# Swapping side chains on a nanobody against a PIN domain protein

The target is a PIN domain-containing nucleic acid-binding protein from Thermoprotei, possibly a single domain of it.

Target sequence: MRVVVDASVVVKWAVPEPYSQEARKLRNDHLLGRVKAVAPPCLWLEVASALREYVIRGVLPNDKALTAAELLYQTEVEIEEVDPRQVLATALKHGVTTYDAAYVYLAEKHNTLLYTADEKLLKHPKARHIKDY

Starting nanobody, numbered sequentially rather than by an antibody scheme: QVQLQESGGGLVQAGGSLRLSCAVSGSIFRVYDTDWYRQAPGKQRELVASLGYLGSKDYADSVKGRFTITRDNAKNTVYLQMNSLKPEDTAVYYCHALIEDSSGGGRIRFYWGQGTQVTVSS

Structure prediction before any mutation:
Amino acid sequence: MRVVVDASVVVKWAVPEPYSQEARKLRNDHLLGRVKAVAPPCLWLEVASALREYVIRGVLPNDKALTAAELLYQTEVEIEEVDPRQVLATALKHGVTTYDAAYVYLAEKHNTLLYTADEKLLKHPKARHIKDY
Amino acid sequence: QVQLQESGGGLVQAGGSLRLSCAVSGSIFRVYDTDWYRQAPGKQRELVASLGYLGSKDYADSVKGRFTITRDNAKNTVYLQMNSLKPEDTAVYYCHALIEDSSGGGRIRFYWGQGTQVTVSS
């Protein structure tokens, strides 16, 4: 079974935050082959951006943020290319940014759930808050 | 080759305690995340306890307050202290760790241990 994950979930696999237990349960199910975590190509830049914010806010030292990025990459989330024209159509349909629409598009394409901790995405019928994993 | 070896399993009466160890050996540079899983007969393998690289600890609801995960970095060993054991804790317990090995350019990979049996009699 495929599930779509965004950076708000993936970062919780390495950084202690609210709902990290639920997020790591999803990571472990992915590693066990019970689910297949899928995301658009922008995932890793968004993860890097989130880790950079933790460094700026004094949550992580530089070296630990770099190591966390490598750890997260090694989970081998399946990166699926998206057709930009279909992503645009999805963005216009749901009134979301094109970056958010890439995740929504994959969830619709695979007829599966998008797990997120981002409140903006929870409006979508296929989105679930990671706390409910 | 990197290897994980669990030890400390066995037979114990309900209410008793066991301490499981997961020792990492081989050409390693660093151990990152370490988890304990268990699998009872006829059931799927489930997460029991998790110790994140940055120190977070997580436990399954069924074991919270009874089990404690700890790490000894000098020995490259992770422990699971299991107190107030119940017959439903009977399972094979597996160590699972994200390890940076020192061979092949320092790759970071997940490894499984062989498992150790825990049997809790009523």
């Amino acid at each position: 079974m495929r599930v779509v994950v965004d950076a708000s979930v993936v970062v919780k696999w390495a950084v202690p935050e609210p709902y990290s237990q639920e997020a790591r349960k999803l990571r472990n199910d992915h590693l066990l082959g019970r689910v297949k975590a899928v995301a658009p190509p922008c995932l890793w830049l968004e993860v890097a951006s989130a880790l950079r914010e933790y460094v700026i806010r004094g949550v992580l030292p530089n070296d630990k943020a770099l190591t966390a990025a490598e750890l997260l990459y090694q989970t081998e989330v399946e990166i699926e290319e998206v057709d930009p024209r279909q992503v645009l159509a999805t963005a216009l349909k749901h009134g979301v940014t094109t970056y958010d629409a890439a995740y929504v598009y994959l969830a619709e394409k695979h007829n599966t759930l998008l797990y997120t901790a981002d409140e903006k995405l929870l409006k979508h019928p296929k989105a679930r808050h990671i706390k409910d994993y | 080759q990197v290897q994980l070896q669990e030890s400390g399993g066995g037979l114990v009466q309900a209410g008793g305690s066991l301490r499981l160890s997961c020792a990492v050996s081989g050409s390693i540079f660093r151990v990152y995340d370490t988890d304990w899983y268990r699998q009872a007969p006829g059931k799927q393998r489930e997460l029991v306890a998790s110790l994140g690289y940055l120190g977070s600890k997580d436990y399954a609801d069924s074991v919270k307050g009874r089990f404690t995960i700890t790490r000894d970095n000098a020995k490259n060993t992770v422990y699971l202290q299991m107190n107030s054991l119940k017959p439903e804790d009977t399972a094979v317990y597996y160590c699972h760790a994200l390890i940076e090995d020192s061979s092949g350019g320092g790759r970071i990979r997940f490894y499984w241990g062989q498992g150790t049996q825990v049997t809790v009699s009523s």

All structures and binding effects here are computed predictions, not experimental measurements.

## 1. Y59N

The Y59N variant of the binder keeps roughly the same predicted affinity. The swap replaces an aromatic ring in CDR2 with a small polar amide. The model cannot place the nanobody confidently on the target with either residue, so there are no contacts to interpret. The starting sequence remains the working design.

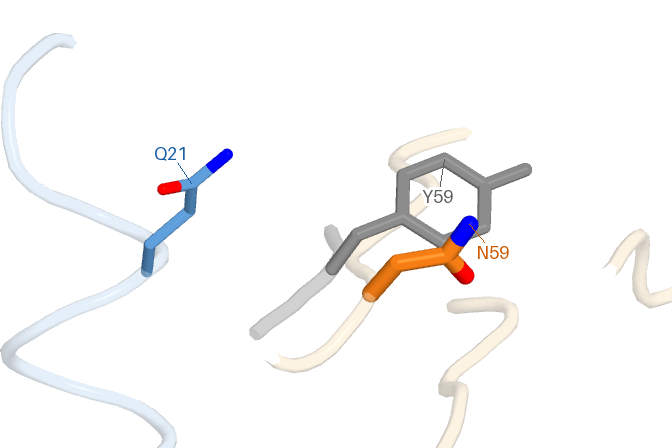
Y59N near the target's Gln21, with the old side chain in gray, the new one in orange and target residues in blue. The close-ups each come from a single predicted structure, whose polar contacts are dashed; the discussion ignores those that don't recur across predictions.

## 2. D33V/L54Q

Per the model, binding after D33V/L54Q moves downward relative to the working design. One swap removes a negative charge from CDR1, and the other makes a hydrophobic CDR2 residue polar. With no reliable pose and both swaps made at once, the loss can't be assigned to either. Neither is kept.

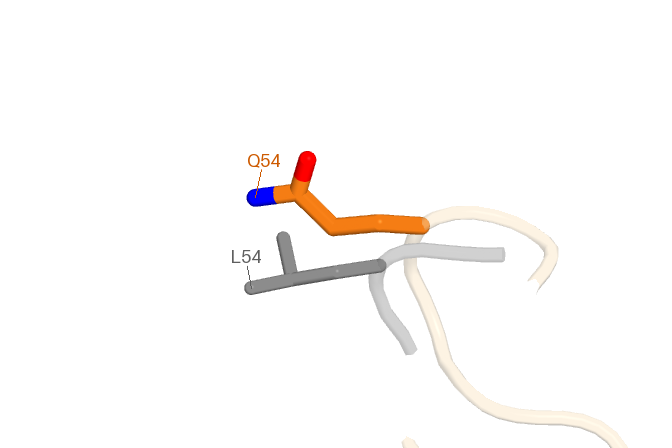
L54Q, with the old binder overlaid on the new pose and no target residue near enough to draw.

## 3. D33Y

The way I read the prediction, D33Y is a loss for binding. A bulky ring replaces the short acidic side chain in CDR1, and the pose remains too uncertain to explain the result. Both variants lacking Asp33 fare worse, which hints that it is useful, so it stays.

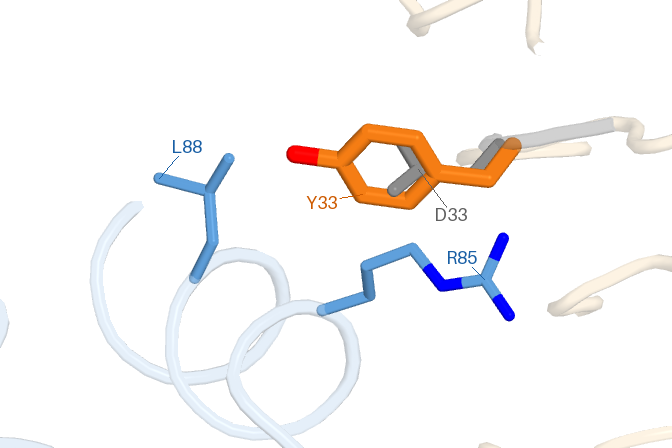
D33Y, with the old binder overlaid on the new pose, beside the target's Arg85 and Leu88.

## 4. G52H/I108L

The G52H/I108L variant gains a great deal of predicted affinity, and the nanobody now settles into a well-defined pose. In CDR2, where glycine offered no side chain, His52 lies against the target's Arg24 and hydrogen bonds to it. In CDR3, Leu108 nestles against the target's Leu71, Gln74 and Thr75.

Both make chemical sense. Histidine combines a flat ring with hydrogen-bonding nitrogens, and leucine branches farther from the backbone than isoleucine, which may suit this helical surface. Neither swap is tested alone, so the credit goes to the pair, and both enter the working design.

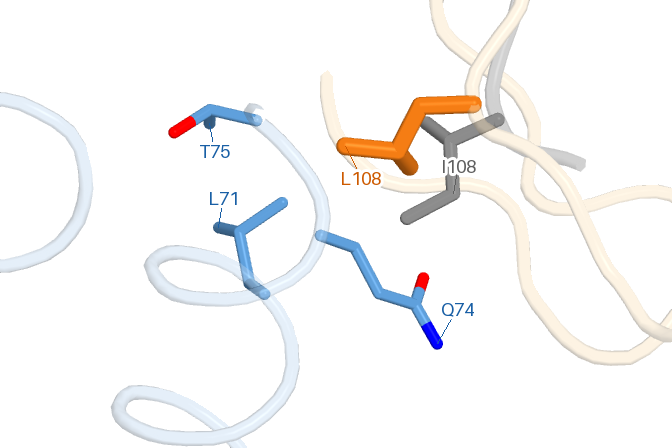
I108L, with the old binder overlaid on the new pose, beside the target's Leu71, Gln74 and Thr75.

## 5. F110Y

Modelled binding after F110Y moves sharply downward. In the working design, Phe110 of CDR3 rests on the target's Asn28, Leu31 and Leu32. With tyrosine there, the model no longer finds a dependable pose.

The only addition is a hydroxyl group. My inference is that this largely hydrophobic patch lacks either the room or a good hydrogen-bond partner for it. Phe110 stays.

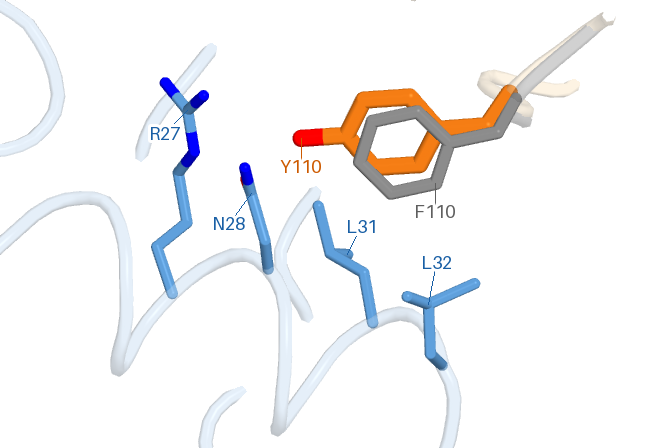
F110Y, overlaid on the earlier design's pose, with the target's Arg27, Asn28, Leu31 and Leu32.

## 6. F110V

As I read the model, F110V is a loss for binding. Valine still touches the target's Asn28 and Leu31 but falls short of Leu32. Elsewhere, the binder's Asp33 gains a salt bridge to target Arg24, while His52 and Leu98 pick up target Pro16 and Arg27, respectively. In exchange, binder Leu54 leaves Pro16, and binder Asp58 loses its hydrogen bond and packing with target Gln21.

Taken with the tyrosine result, this suggests the site wants a side chain that is both large and nonpolar. The working design keeps phenylalanine.

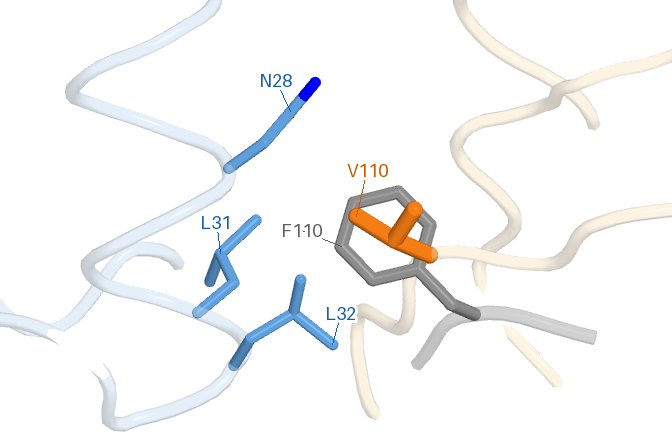
F110V with the target's Asn28, Leu31 and Leu32.

## 7. Y53E

The Y53E variant loses affinity in the prediction. Tyr53 in CDR2 spreads across Thr67, Ala68 and Leu71 on a target helix, whereas glutamate reaches only Thr67. A charged, flexible side chain is probably a poor cover for this mostly nonpolar stretch, and the swap is dropped.

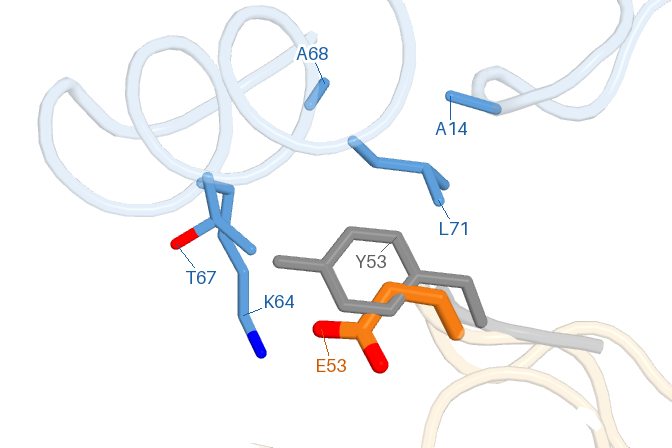
Y53E among the target's Ala14, Lys64, Thr67, Ala68 and Leu71.

## 8. Y53H

According to the model, binding after Y53H falls far below that of the working design. The smaller, more polar ring holds on to the target's Thr67 and Leu71 but gives up Ala68. The binder's Asp58 also loses its hydrogen bond and packing with target Gln21, although an unfavorable approach between binder Glu100 and target Glu70 disappears.

Having a ring is evidently not enough, and tyrosine's size may matter. The contacts don't fully explain why histidine fares worse than glutamate. Tyr53 stays.

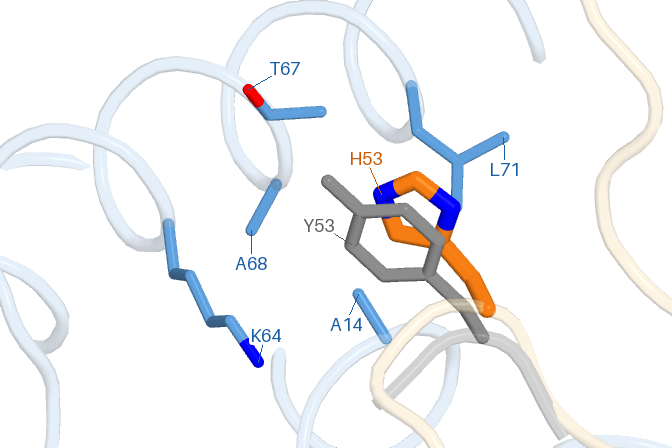
Y53H among the target's Ala14, Lys64, Thr67, Ala68 and Leu71.

## 9. E100L

By my reading, E100L is a large predicted gain for binding. Glu100 in CDR3 hydrogen bonds to the target's Gln74, but it also brings a negative charge close to the target's Glu70. Leucine gives up the hydrogen bond, removes that charge and lies against both residues.

Nearby, the binder's Tyr32 gains hydrogen bonds to target Glu70 and the backbone of Thr67. Binder Tyr53 forms a hydrogen bond to Thr67 while slipping off Ala68 and Leu71. Relief of charge repulsion, helped by the new packing, likely outweighs what is lost. Leu100 joins the working design.

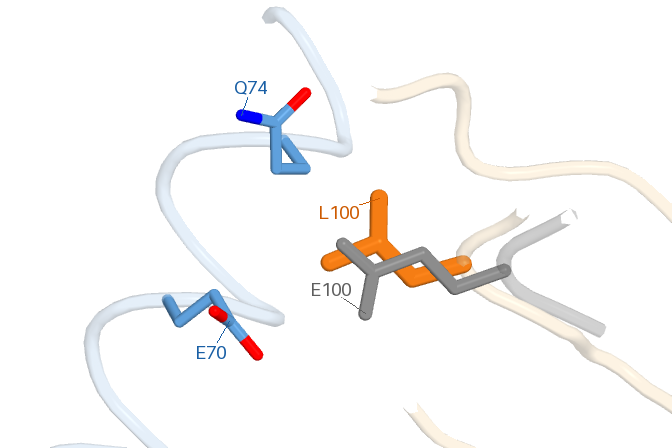
E100L beside the target's Glu70 and Gln74.

## 10. Y53K

The Y53K variant loses much of its predicted affinity. Lysine still touches the target's Thr67 but lacks the hydrogen bond tyrosine makes there. CDR1 loosens too: the binder's Arg30 comes away from Thr67, and its Tyr32 loses the hydrogen bond to that residue's backbone.

An acid, a base and a smaller ring have now all done worse at this position. The site seems to prefer a broad, uncharged aromatic side chain, so tyrosine is retained.

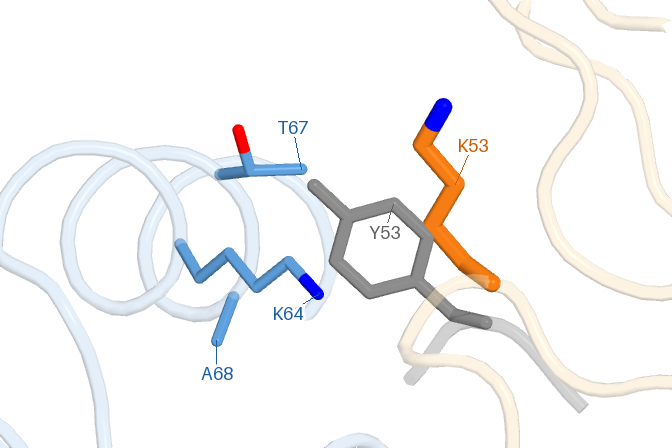
Y53K with the target's Lys64, Thr67 and Ala68.

## 11. Y32F

Per the model, binding after Y32F moves upward. Tyr32 in CDR1 touches the target's Leu71 and hydrogen bonds to Glu70 and the Thr67 backbone. Phenylalanine can make neither bond. It instead sits among the target's Trp13, Ala14, Arg27 and Leu71, in what looks like a mostly hydrophobic pocket.

The binder's Tyr53 regains target Ala68 and Leu71 and moves its hydrogen bond from Thr67 to the backbone of Lys64. Meanwhile, target Glu70 loses a salt bridge with binder Arg30 and contact with binder Leu100.

Removing the hydroxyl apparently frees the ring to bury itself, which may be worth more than the polar contacts it replaces. Phe32 is carried forward.

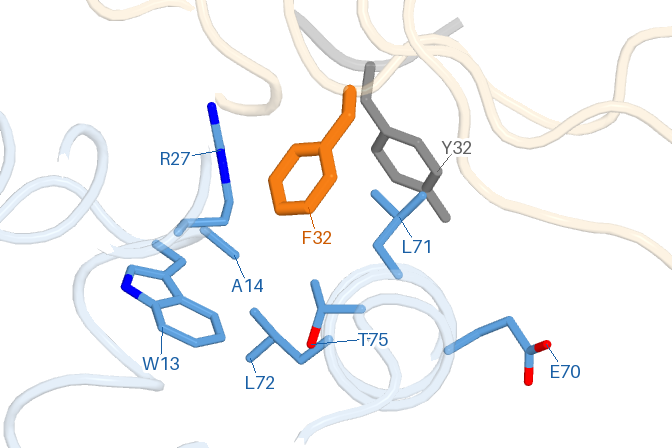
Y32F among the target's Trp13, Ala14, Arg27, Glu70 and Leu71.

## 12. S103G

The way I see it, S103G is a non-event for predicted binding. This CDR3 position makes no lasting contact with the target as either serine or glycine, and any added loop flexibility has no evident effect. The working design keeps Ser103.

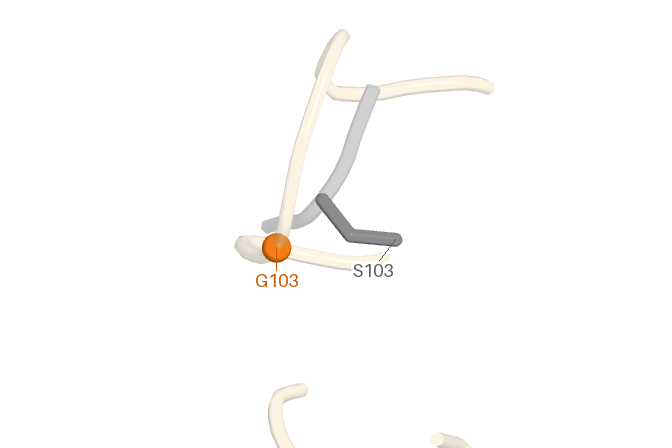
S103G, with no target residue near enough to draw.

## 13. L98Q

The L98Q variant is computed to lose affinity by a wide margin. Leu98 in CDR3 leans on the target's Arg27 and Leu31. Glutamine abandons both and hydrogen bonds to target Asn28, while the binder's Arg30 gains a hydrogen bond to target Thr67.

These bonds seem to be poor compensation. A polar group must shed water to enter an interface, so its hydrogen bonds often yield less than well-fitted hydrophobic contact does. Leu98 stays.

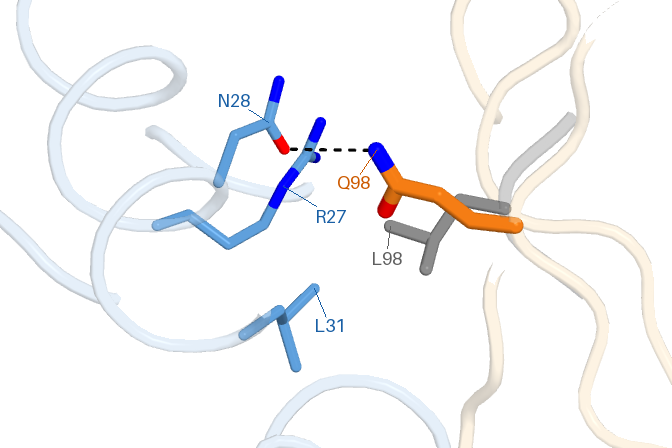
L98Q with the target's Arg27, Asn28 and Leu31.

## 14. K57T

In the model, binding after K57T moves neither up nor down to any real degree. Although this CDR2 position lies between residues that touch the target, neither lysine nor threonine engages it consistently. That probably explains why removing the charge matters so little. The swap is not adopted.

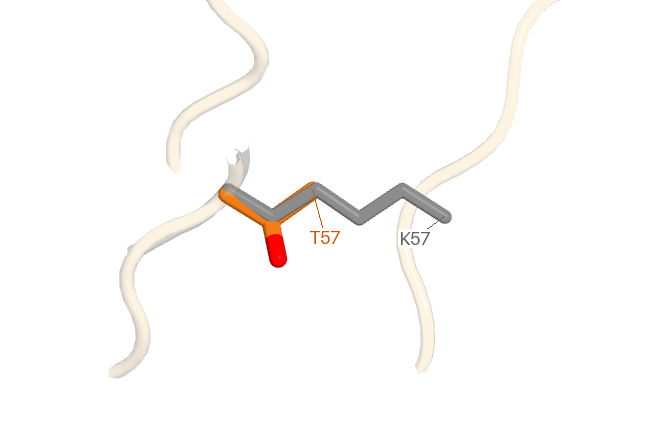
K57T, with no target residue close enough to show.

## 15. L54Y/L100F

My reading of the prediction is that L54Y/L100F is a loss for binding. In CDR2, Leu54 fits against the target's Val15, Pro16, Leu60 and Lys64, and tyrosine trades Val15 for Pro61. In CDR3, Phe100 keeps leucine's contacts with target Leu71 and Gln74 and adds Glu70.

The contacts alone don't explain the decline. One or both rings may fit less comfortably than leucine, but the paired swaps can't be separated. Both leucines stay.

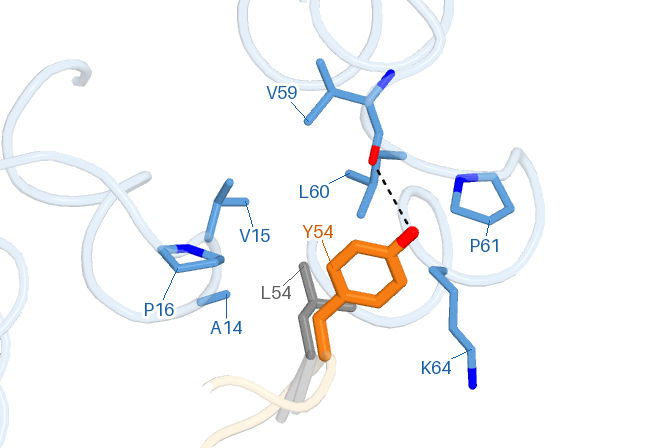
L54Y with the target's Val15, Pro16, Leu60, Pro61 and Lys64.

## What this target wants

The best design overall is variant 11, which carries Y32F/G52H/E100L/I108L. It has a confidently modelled interface and is predicted to bind far better than the starting nanobody.

Final sequence: QVQLQESGGGLVQAGGSLRLSCAVSGSIFRVFDTDWYRQAPGKQRELVASLHYLGSKDYADSVKGRFTITRDNAKNTVYLQMNSLKPEDTAVYYCHALILDSSGGGRLRFYWGQGTQVTVSS

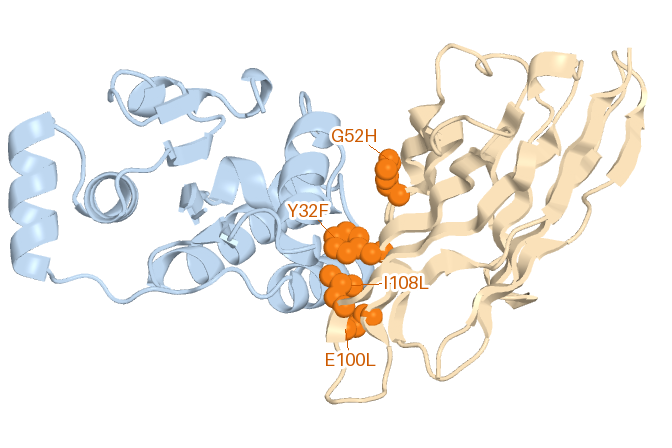
The whole final complex, with the target in pale blue, the binder in pale orange and side chains that differ from the start as orange spheres.

The predictions favor a hydrophobic center on a mainly helical face of the target. The binder's Phe32 sits by target Trp13, Ala14, Arg27 and Leu71, and its Phe110 covers Asn28, Leu31 and Leu32. Both positions do best with a plain ring and no hydroxyl. Binder Tyr53 supplies a broad aromatic surface over target Thr67, Ala68 and Leu71, with its hydroxyl available for hydrogen bonding.

Leucines fill in around these rings. Binder Leu98 meets target Arg27 and Leu31, Leu100 meets Leu71 and Gln74, Leu108 meets Leu31, Gln74 and Thr75, and Leu54 reaches the patch around Pro16 and Leu60. The evidence for Leu54 and Leu108, as for His52, comes only from paired swaps.

The modelled polar contacts complement the target's arginines. Binder Asp33 forms a salt bridge with Arg27, His52 hydrogen bonds to Arg24, and Asp58 engages both Arg24 and Gln21.

The predictions disfavor a negative charge at binder position 100 near target Glu70, a charge or smaller ring at 53, a polar amide at 98, a small side chain at 110, and enlarging 54 and 100 to aromatics together. The swaps tried at 57 and 103, which lack steady target contact, make little predicted difference.